The surface this nanobody covers is built around a helix of a DUF1508 domain-containing protein from Pseudomonadota. The helix displays hydrophobic side chains among polar and charged ones, and a loop and neighboring strands extend the site to one side.

Target sequence: MINGTAQEFSGLFNLPGEGFVAQLRNSTGTVLYDKQGLQFLILQRKESGLETRAAEEALARINTLSVTLAVQPV

Starting nanobody: EVQLVESGGRLVRTGGSLRLSCAASGSISSIASIGWFRQAPGKEREVVALIVSRNGRTWHADFVKGRFTISRDNAKNTVYLQMNSLKPEDTAVYYCAALAMSNGPPYWGQGTQVTVSS

Here is the predicted structure of the unmutated complex.
């Protein structure tokens, strides 16, 4: 199985100098992905026939936070 | 560790064609996929196309479908982006990126500048 078969979205962090990053976990370990890394991972997994649910949830979460911070406050 | 070097970026006229190359070196047997991103001035880096090493499947963003084609020459460990019908909005720095088979963030190249004049 390439890049592990199952992934879990297990954390979200706003890191100095890096912005929002998502923690994904699988049987081989834990990795922090930024937005572009998640986009790349989602596409590679789709084209490899692997599930993308965790990575898509993480990307959606980062996109929501970025829009909220960039638009007028509630 | 994987190293990626882009080349081929230059100034071209609207409607022209250009082929970018991404030469991979290092632990290349561990690469699961190689792709192209681009970043125009003042914009976020965006995914353009990718190719999966294992099965050769490709994906292209809707904004380049029919105009750009990603391909790979396994003998040269090189991935190409053929860009046809270029428009001024294609002006950007084009980056090669790779995902390893093991978990890990992408490796990135240094980028190659493509400028499309009207």

Residues are numbered sequentially along each chain, not by an antibody scheme. All structures and effects on binding are a prediction model's presumably reasonable guesses, and none has been measured. Each trial mutates the best nanobody so far, called the template, and is compared with it.

Trial 1 makes G35E in CDR1, and the variant is predicted to bind far worse. The glycine lies in slight contact with target F40, whereas with glutamate the nanobody cannot be placed reliably on the target. Glycine probably leaves room for the aromatic ring, which a long, charged side chain would crowd.

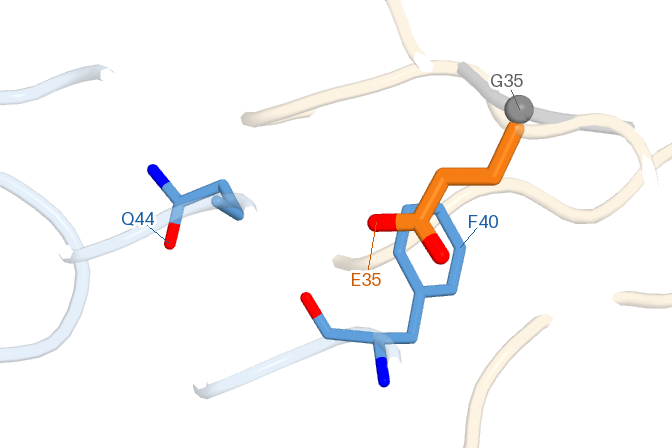
G35E is laid onto the template's pose near target F40 and Q44, with the old side chain gray, the new one orange and target residues blue. Only one of the repeated predictions is pictured each time, with dashes for its possible hydrogen bonds; some don't hold up in repeat predictions, and the text doesn't count them.

Trial 2 tests A98N in CDR3, and predicted affinity is much lower. The alanine only grazes target F40, and the variant has no dependable binding geometry. So slight a contact explains little, though the larger, polar asparagine may disturb the base of the loop.

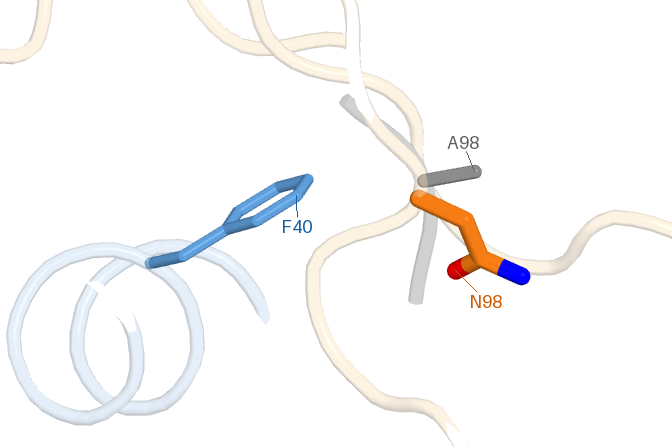
A98N is overlaid on the template's pose beside target F40.

In trial 3, W59M and A97V together make the modelled interaction much weaker. In the template, CDR2 residue W59 lies against target L43 and E47, and CDR3 residue A97 meets target F40. The variant's placement is uncertain. Losing the broad indole surface or forcing a branched valine against the phenyl ring could each be responsible.

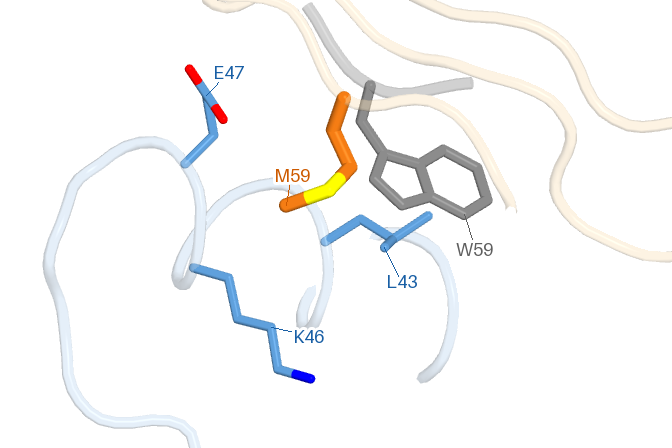
W59M is shown with target L43, K46 and E47.

Trial 4, L50F in CDR2, is computed to be strongly unfavorable. The leucine nestles against target F40 and L43, but phenylalanine yields no convincing complex. Both side chains are hydrophobic, so the likely problem is the size and rigidity of the ring.

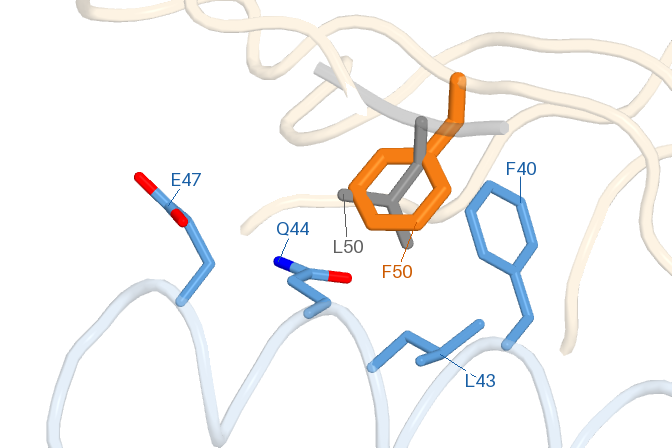
L50F appears among target F40, L43, Q44 and E47.

Trial 5 introduces R54V in CDR2, which is predicted to be harmless but no improvement. The arginine rests against target I2, while valine makes no lasting contact, suggesting that this interaction is dispensable. The starting design remains the template.

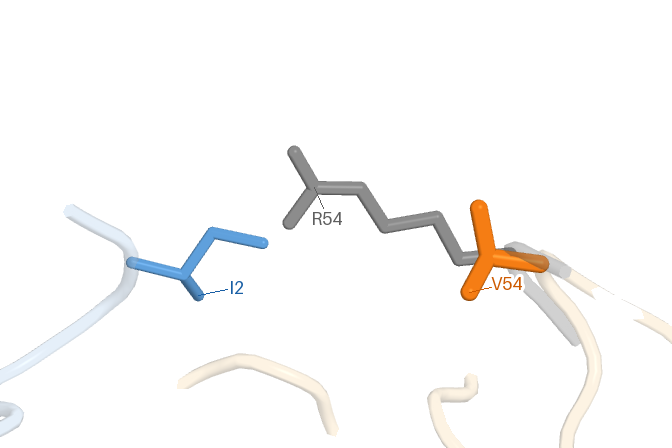
R54V is shown near target I2.

With N103R in CDR3, trial 6 is predicted to bind better. The asparagine lies against target V31, which arginine only brushes, so the local contact does not explain the gain. Elsewhere, binder S33 gains a hydrogen bond to target Q44, binder V47 reaches target F40, and binder V52 meets target Q44. Binder R54, L99 and P106 lose their packing with target I2, Q44 and F40, respectively. The nanobody may be settling a little differently on the helix. N103R enters the template.

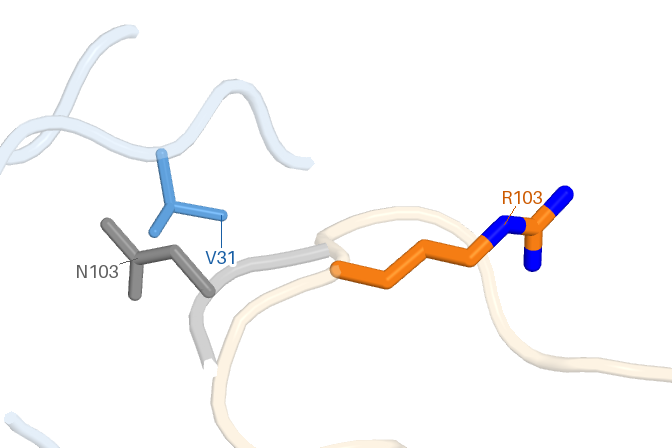
N103R is shown beside target V31, with the old binder laid onto the new pose.

Trial 7 makes R57F in CDR2, and predicted affinity falls sharply. Both side chains lie against target E47, but binder V52 loses its contact with that glutamate and binder N55 loses a hydrogen bond to its backbone. A positive, flexible arginine plausibly suits this acidic spot and supports the surrounding loop in a way that a phenyl ring cannot.

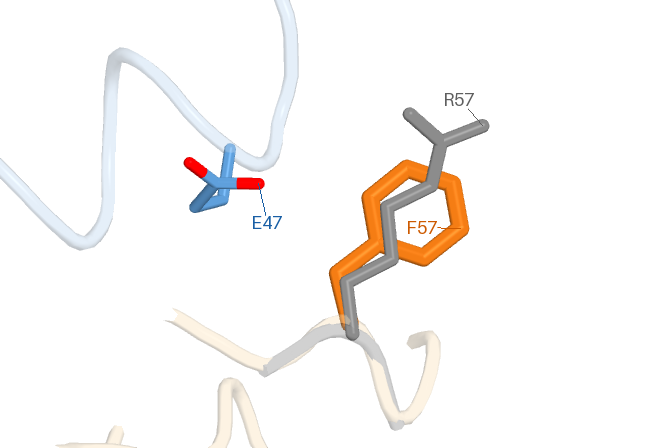
R57F is drawn with target E47.

G104Y, the CDR3 mutation of trial 8, is predicted to be very harmful. The glycine skims target V31, L32, Y33, D34 and G37, and with tyrosine no clear binding mode emerges. The loop probably runs too close to the target here to admit a bulky ring.

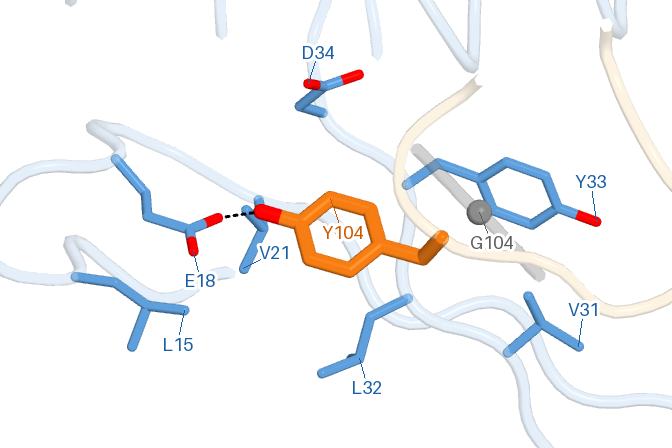
G104Y is shown with target L15, E18, V21, V31, L32, Y33 and D34.

Trial 9 combines G35R with P105A, and the modelled interaction gets far weaker. Binder G35 sits at the edge of target F40 and binder P105 leans on target D34, while the double mutant has no reliable placement. Arginine may crowd the site, as proposed for glutamate, but its effect cannot be separated from the loss of the proline.

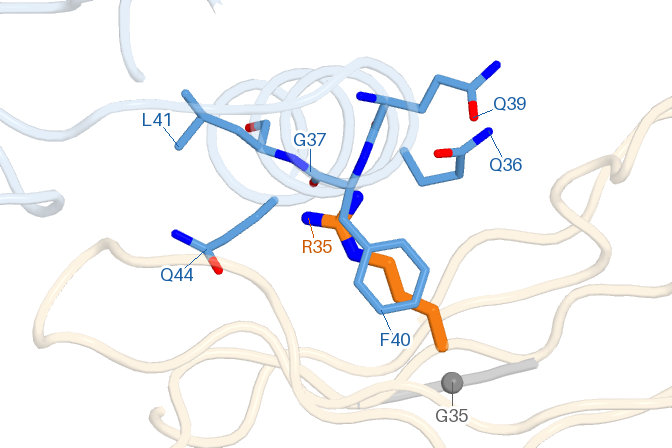
G35R is laid onto the template's pose among target Q36, G37, Q39, F40, L41 and Q44.

In trial 10, V52K in CDR2 gives much lower predicted affinity. The valine fits against target Q44 and E47, and lysine leaves the complex poorly defined. Although lysine might seem a natural partner for the glutamate, compact nonpolar packing appears to matter more here than opposite charge.

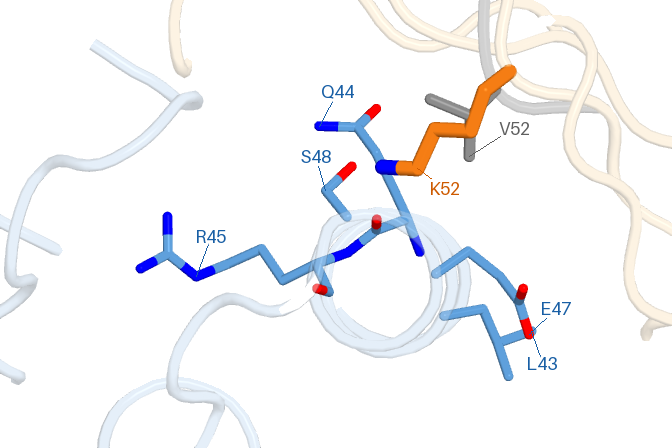
V52K is overlaid on the template's pose with target L43, Q44, R45, E47 and S48.

Trial 11 tests P106R in CDR3, which is computed to be highly unfavorable. The proline lies over target Q36 and G37, whereas the arginine variant finds no settled position. A glycine leaves a shallow patch on a helix, and the compact proline ring probably fills it while stiffening the binder's loop.

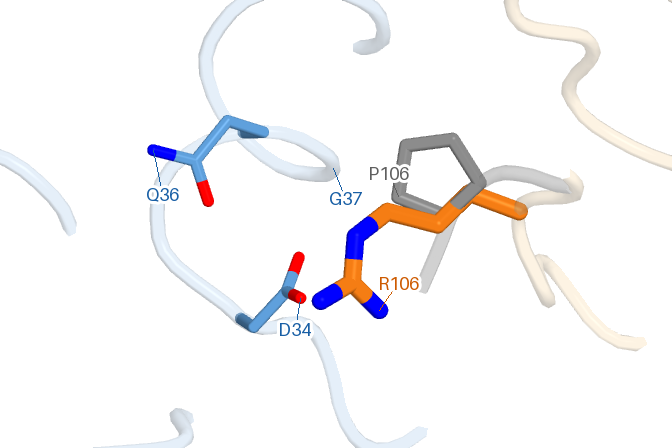
P106R is laid onto the template's pose near target D34, Q36 and G37.

Trial 12, A32G in CDR1, leaves predicted affinity essentially unchanged. Alanine and glycine both make only glancing contact with target Q44, so the methyl group seems to contribute little. The mutation is not carried forward.

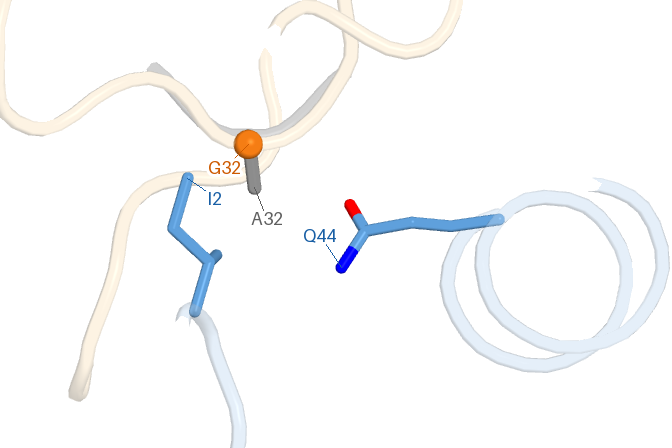
A32G is shown with target I2 and Q44.

Trial 13 pairs L99I with R103Y in CDR3, and the variant is predicted to bind much worse. Isoleucine keeps the leucine's contacts with target F40 and L41 but loses target Y33. Where arginine only brushes target V31, tyrosine spreads across target Q7, L24, R25, N26 and V31. Binder P105 and P106 also pick up target V31 and F40, respectively. However, the helix contacts that binder S33, V47 and V52 gain in trial 6 disappear. A wider footprint apparently does not compensate for a poorer fit on the helix, though this trial cannot apportion the blame.

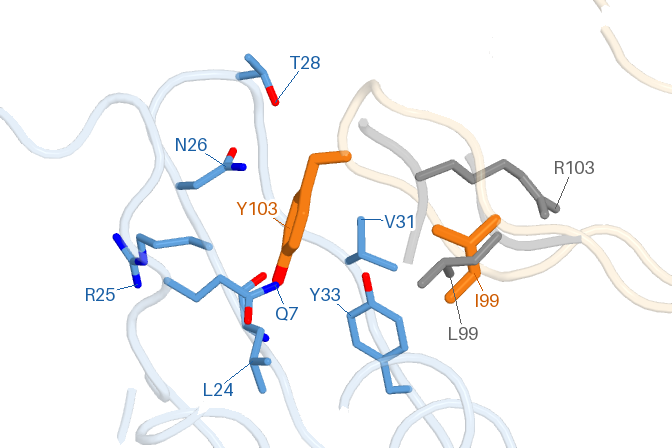
R103Y and L99I are shown with target Q7, L24, R25, N26, T28, V31 and Y33, with the old binder laid onto the new pose.

In trial 14, R54Q and S102G together make the modelled interaction stronger. Binder R54 has a marginal contact with target S48, and glutamine has no persistent partner. At binder position 102, serine and glycine alike just reach target V31. These contacts do not explain the improvement, and neither mutation can take the credit alone. Both join the template.

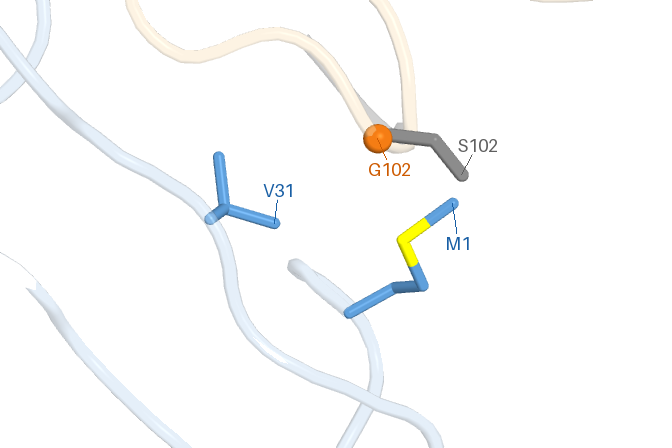
S102G is drawn with target M1 and V31.

Trial 15 combines S33T with L99I and is computed to be very unfavorable. In the template, binder S33 hydrogen-bonds to target Q44, and binder L99 sits against target Y33, F40 and L41. The variant cannot be positioned with confidence. Each mutation preserves the general chemistry but adds a branch next to the backbone, which may spoil a close fit.

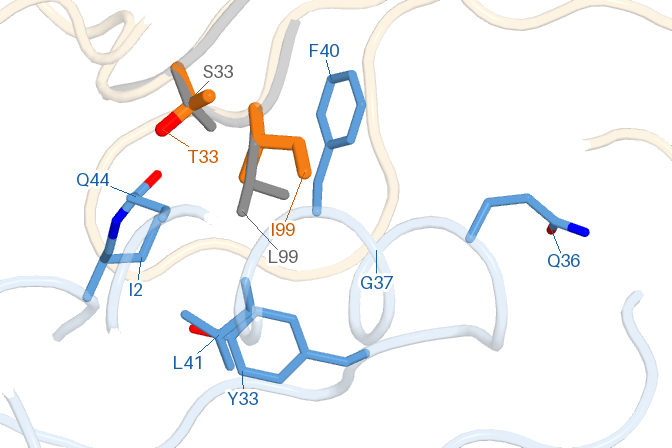
L99I and S33T are laid onto the template's pose with target I2, Y33, Q36, G37, F40, L41 and Q44.

Trial 16 makes L99I alone, and predicted affinity is far lower. The leucine's packing against target Y33, F40 and L41 gives way to an ill-defined complex. This mutation is thus enough for a large predicted loss and could account for trials 13 and 15. Because leucine and isoleucine are isomers, shape is the likely cause.

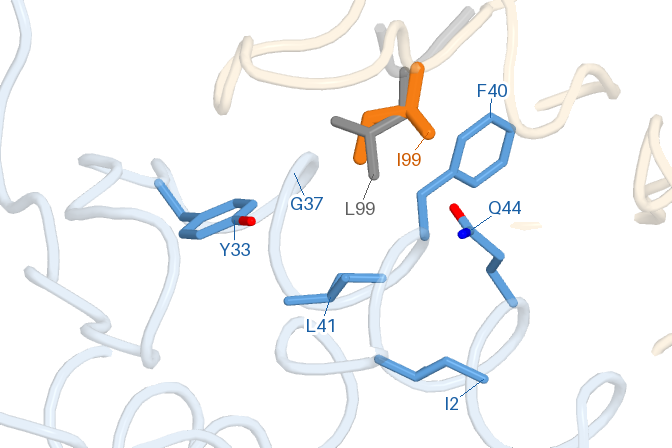
L99I appears with target I2, Y33, G37, F40, L41 and Q44.

S33V in CDR1, tested in trial 17, is predicted to be severely harmful. Serine both touches and hydrogen-bonds to target Q44, while the valine variant has no trustworthy placement. Valine lacks the hydroxyl and adds bulk, and either change could unsettle this polar contact.

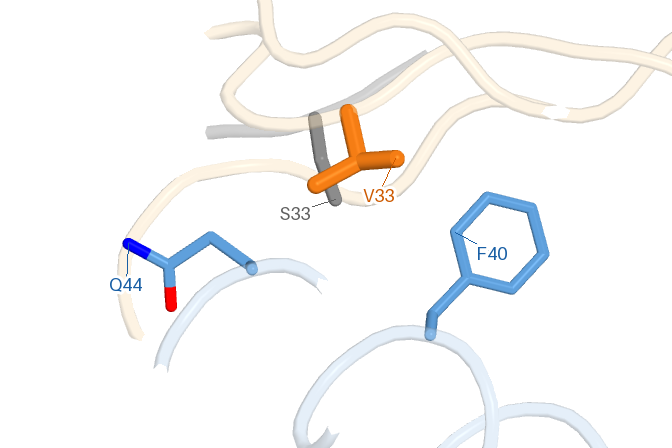
S33V is shown with target F40 and Q44.

Trial 18 introduces P105R in CDR3, and predicted affinity is higher. Arginine keeps the proline's contact with target D34 and adds a salt bridge to target E18 on a neighboring strand. Binder G104 also gains a backbone-to-backbone hydrogen bond with target D34. The positive charge probably suits this acidic patch, and removing the proline ring may let the backbone adjust. P105R is kept in the template.

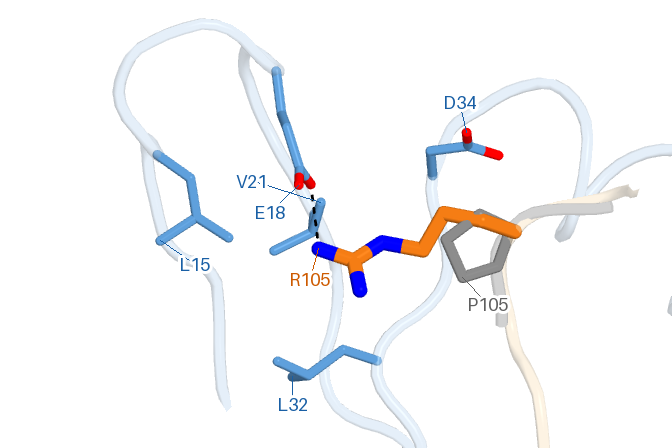
P105R is drawn with target L15, E18, V21, L32 and D34.

Trial 19 makes G35K, and the modelled interaction becomes much weaker. The glycine's light contact with target F40 is replaced by an uncertain binding geometry. Since glutamate and lysine are each unfavorable here on their own, lack of space is a better explanation than the sign of the charge.

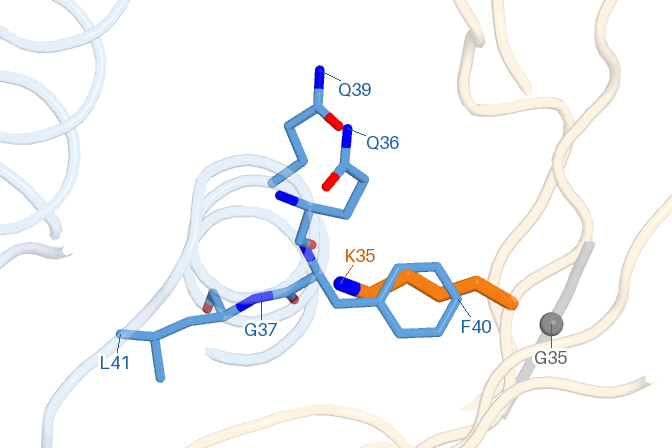
G35K is overlaid on the template's pose with target Q36, G37, Q39, F40 and L41.

The best design of the series carries R54Q, S102G, N103R and P105R. It is predicted to bind far better than the starting nanobody, and its interface is modelled with confidence.

Final sequence: EVQLVESGGRLVRTGGSLRLSCAASGSISSIASIGWFRQAPGKEREVVALIVSQNGRTWHADFVKGRFTISRDNAKNTVYLQMNSLKPEDTAVYYCAALAMGRGRPYWGQGTQVTVSS

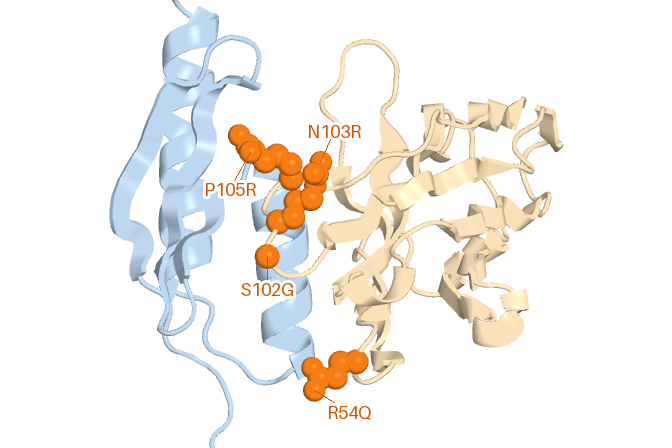
The whole final complex shows the target in pale blue and the binder in pale orange, with side chains that differ from the start as orange spheres.

The predictions favor a binder that fits closely around target F40, L41 and L43. Binder F37, V47, L50, W59, A97 and L99 supply this hydrophobic surface, with leucine preferred to phenylalanine at position 50 and to isoleucine at 99. Small residues at binder G35, A98 and G104 appear to allow the close approach, while binder P106 and W108 cover the helix around target Q36.

Around that core, the favored design offers S33 as a hydrogen-bond partner for target Q44, and sets compact V52, polar N55 and positive R57 against target E47. Salt bridges join binder E44 to target K35 and binder R105 to target E18. Arginine is preferred to asparagine at binder position 103, for no clear local reason, and positions 32 and 54 tolerate the changes tried. The mutations to avoid are those that add bulk or branching beside target F40, or that replace the serine, valine and arginine facing target Q44 and E47. The predicted gains come from the rim of the interface, with the side chains of the core left intact.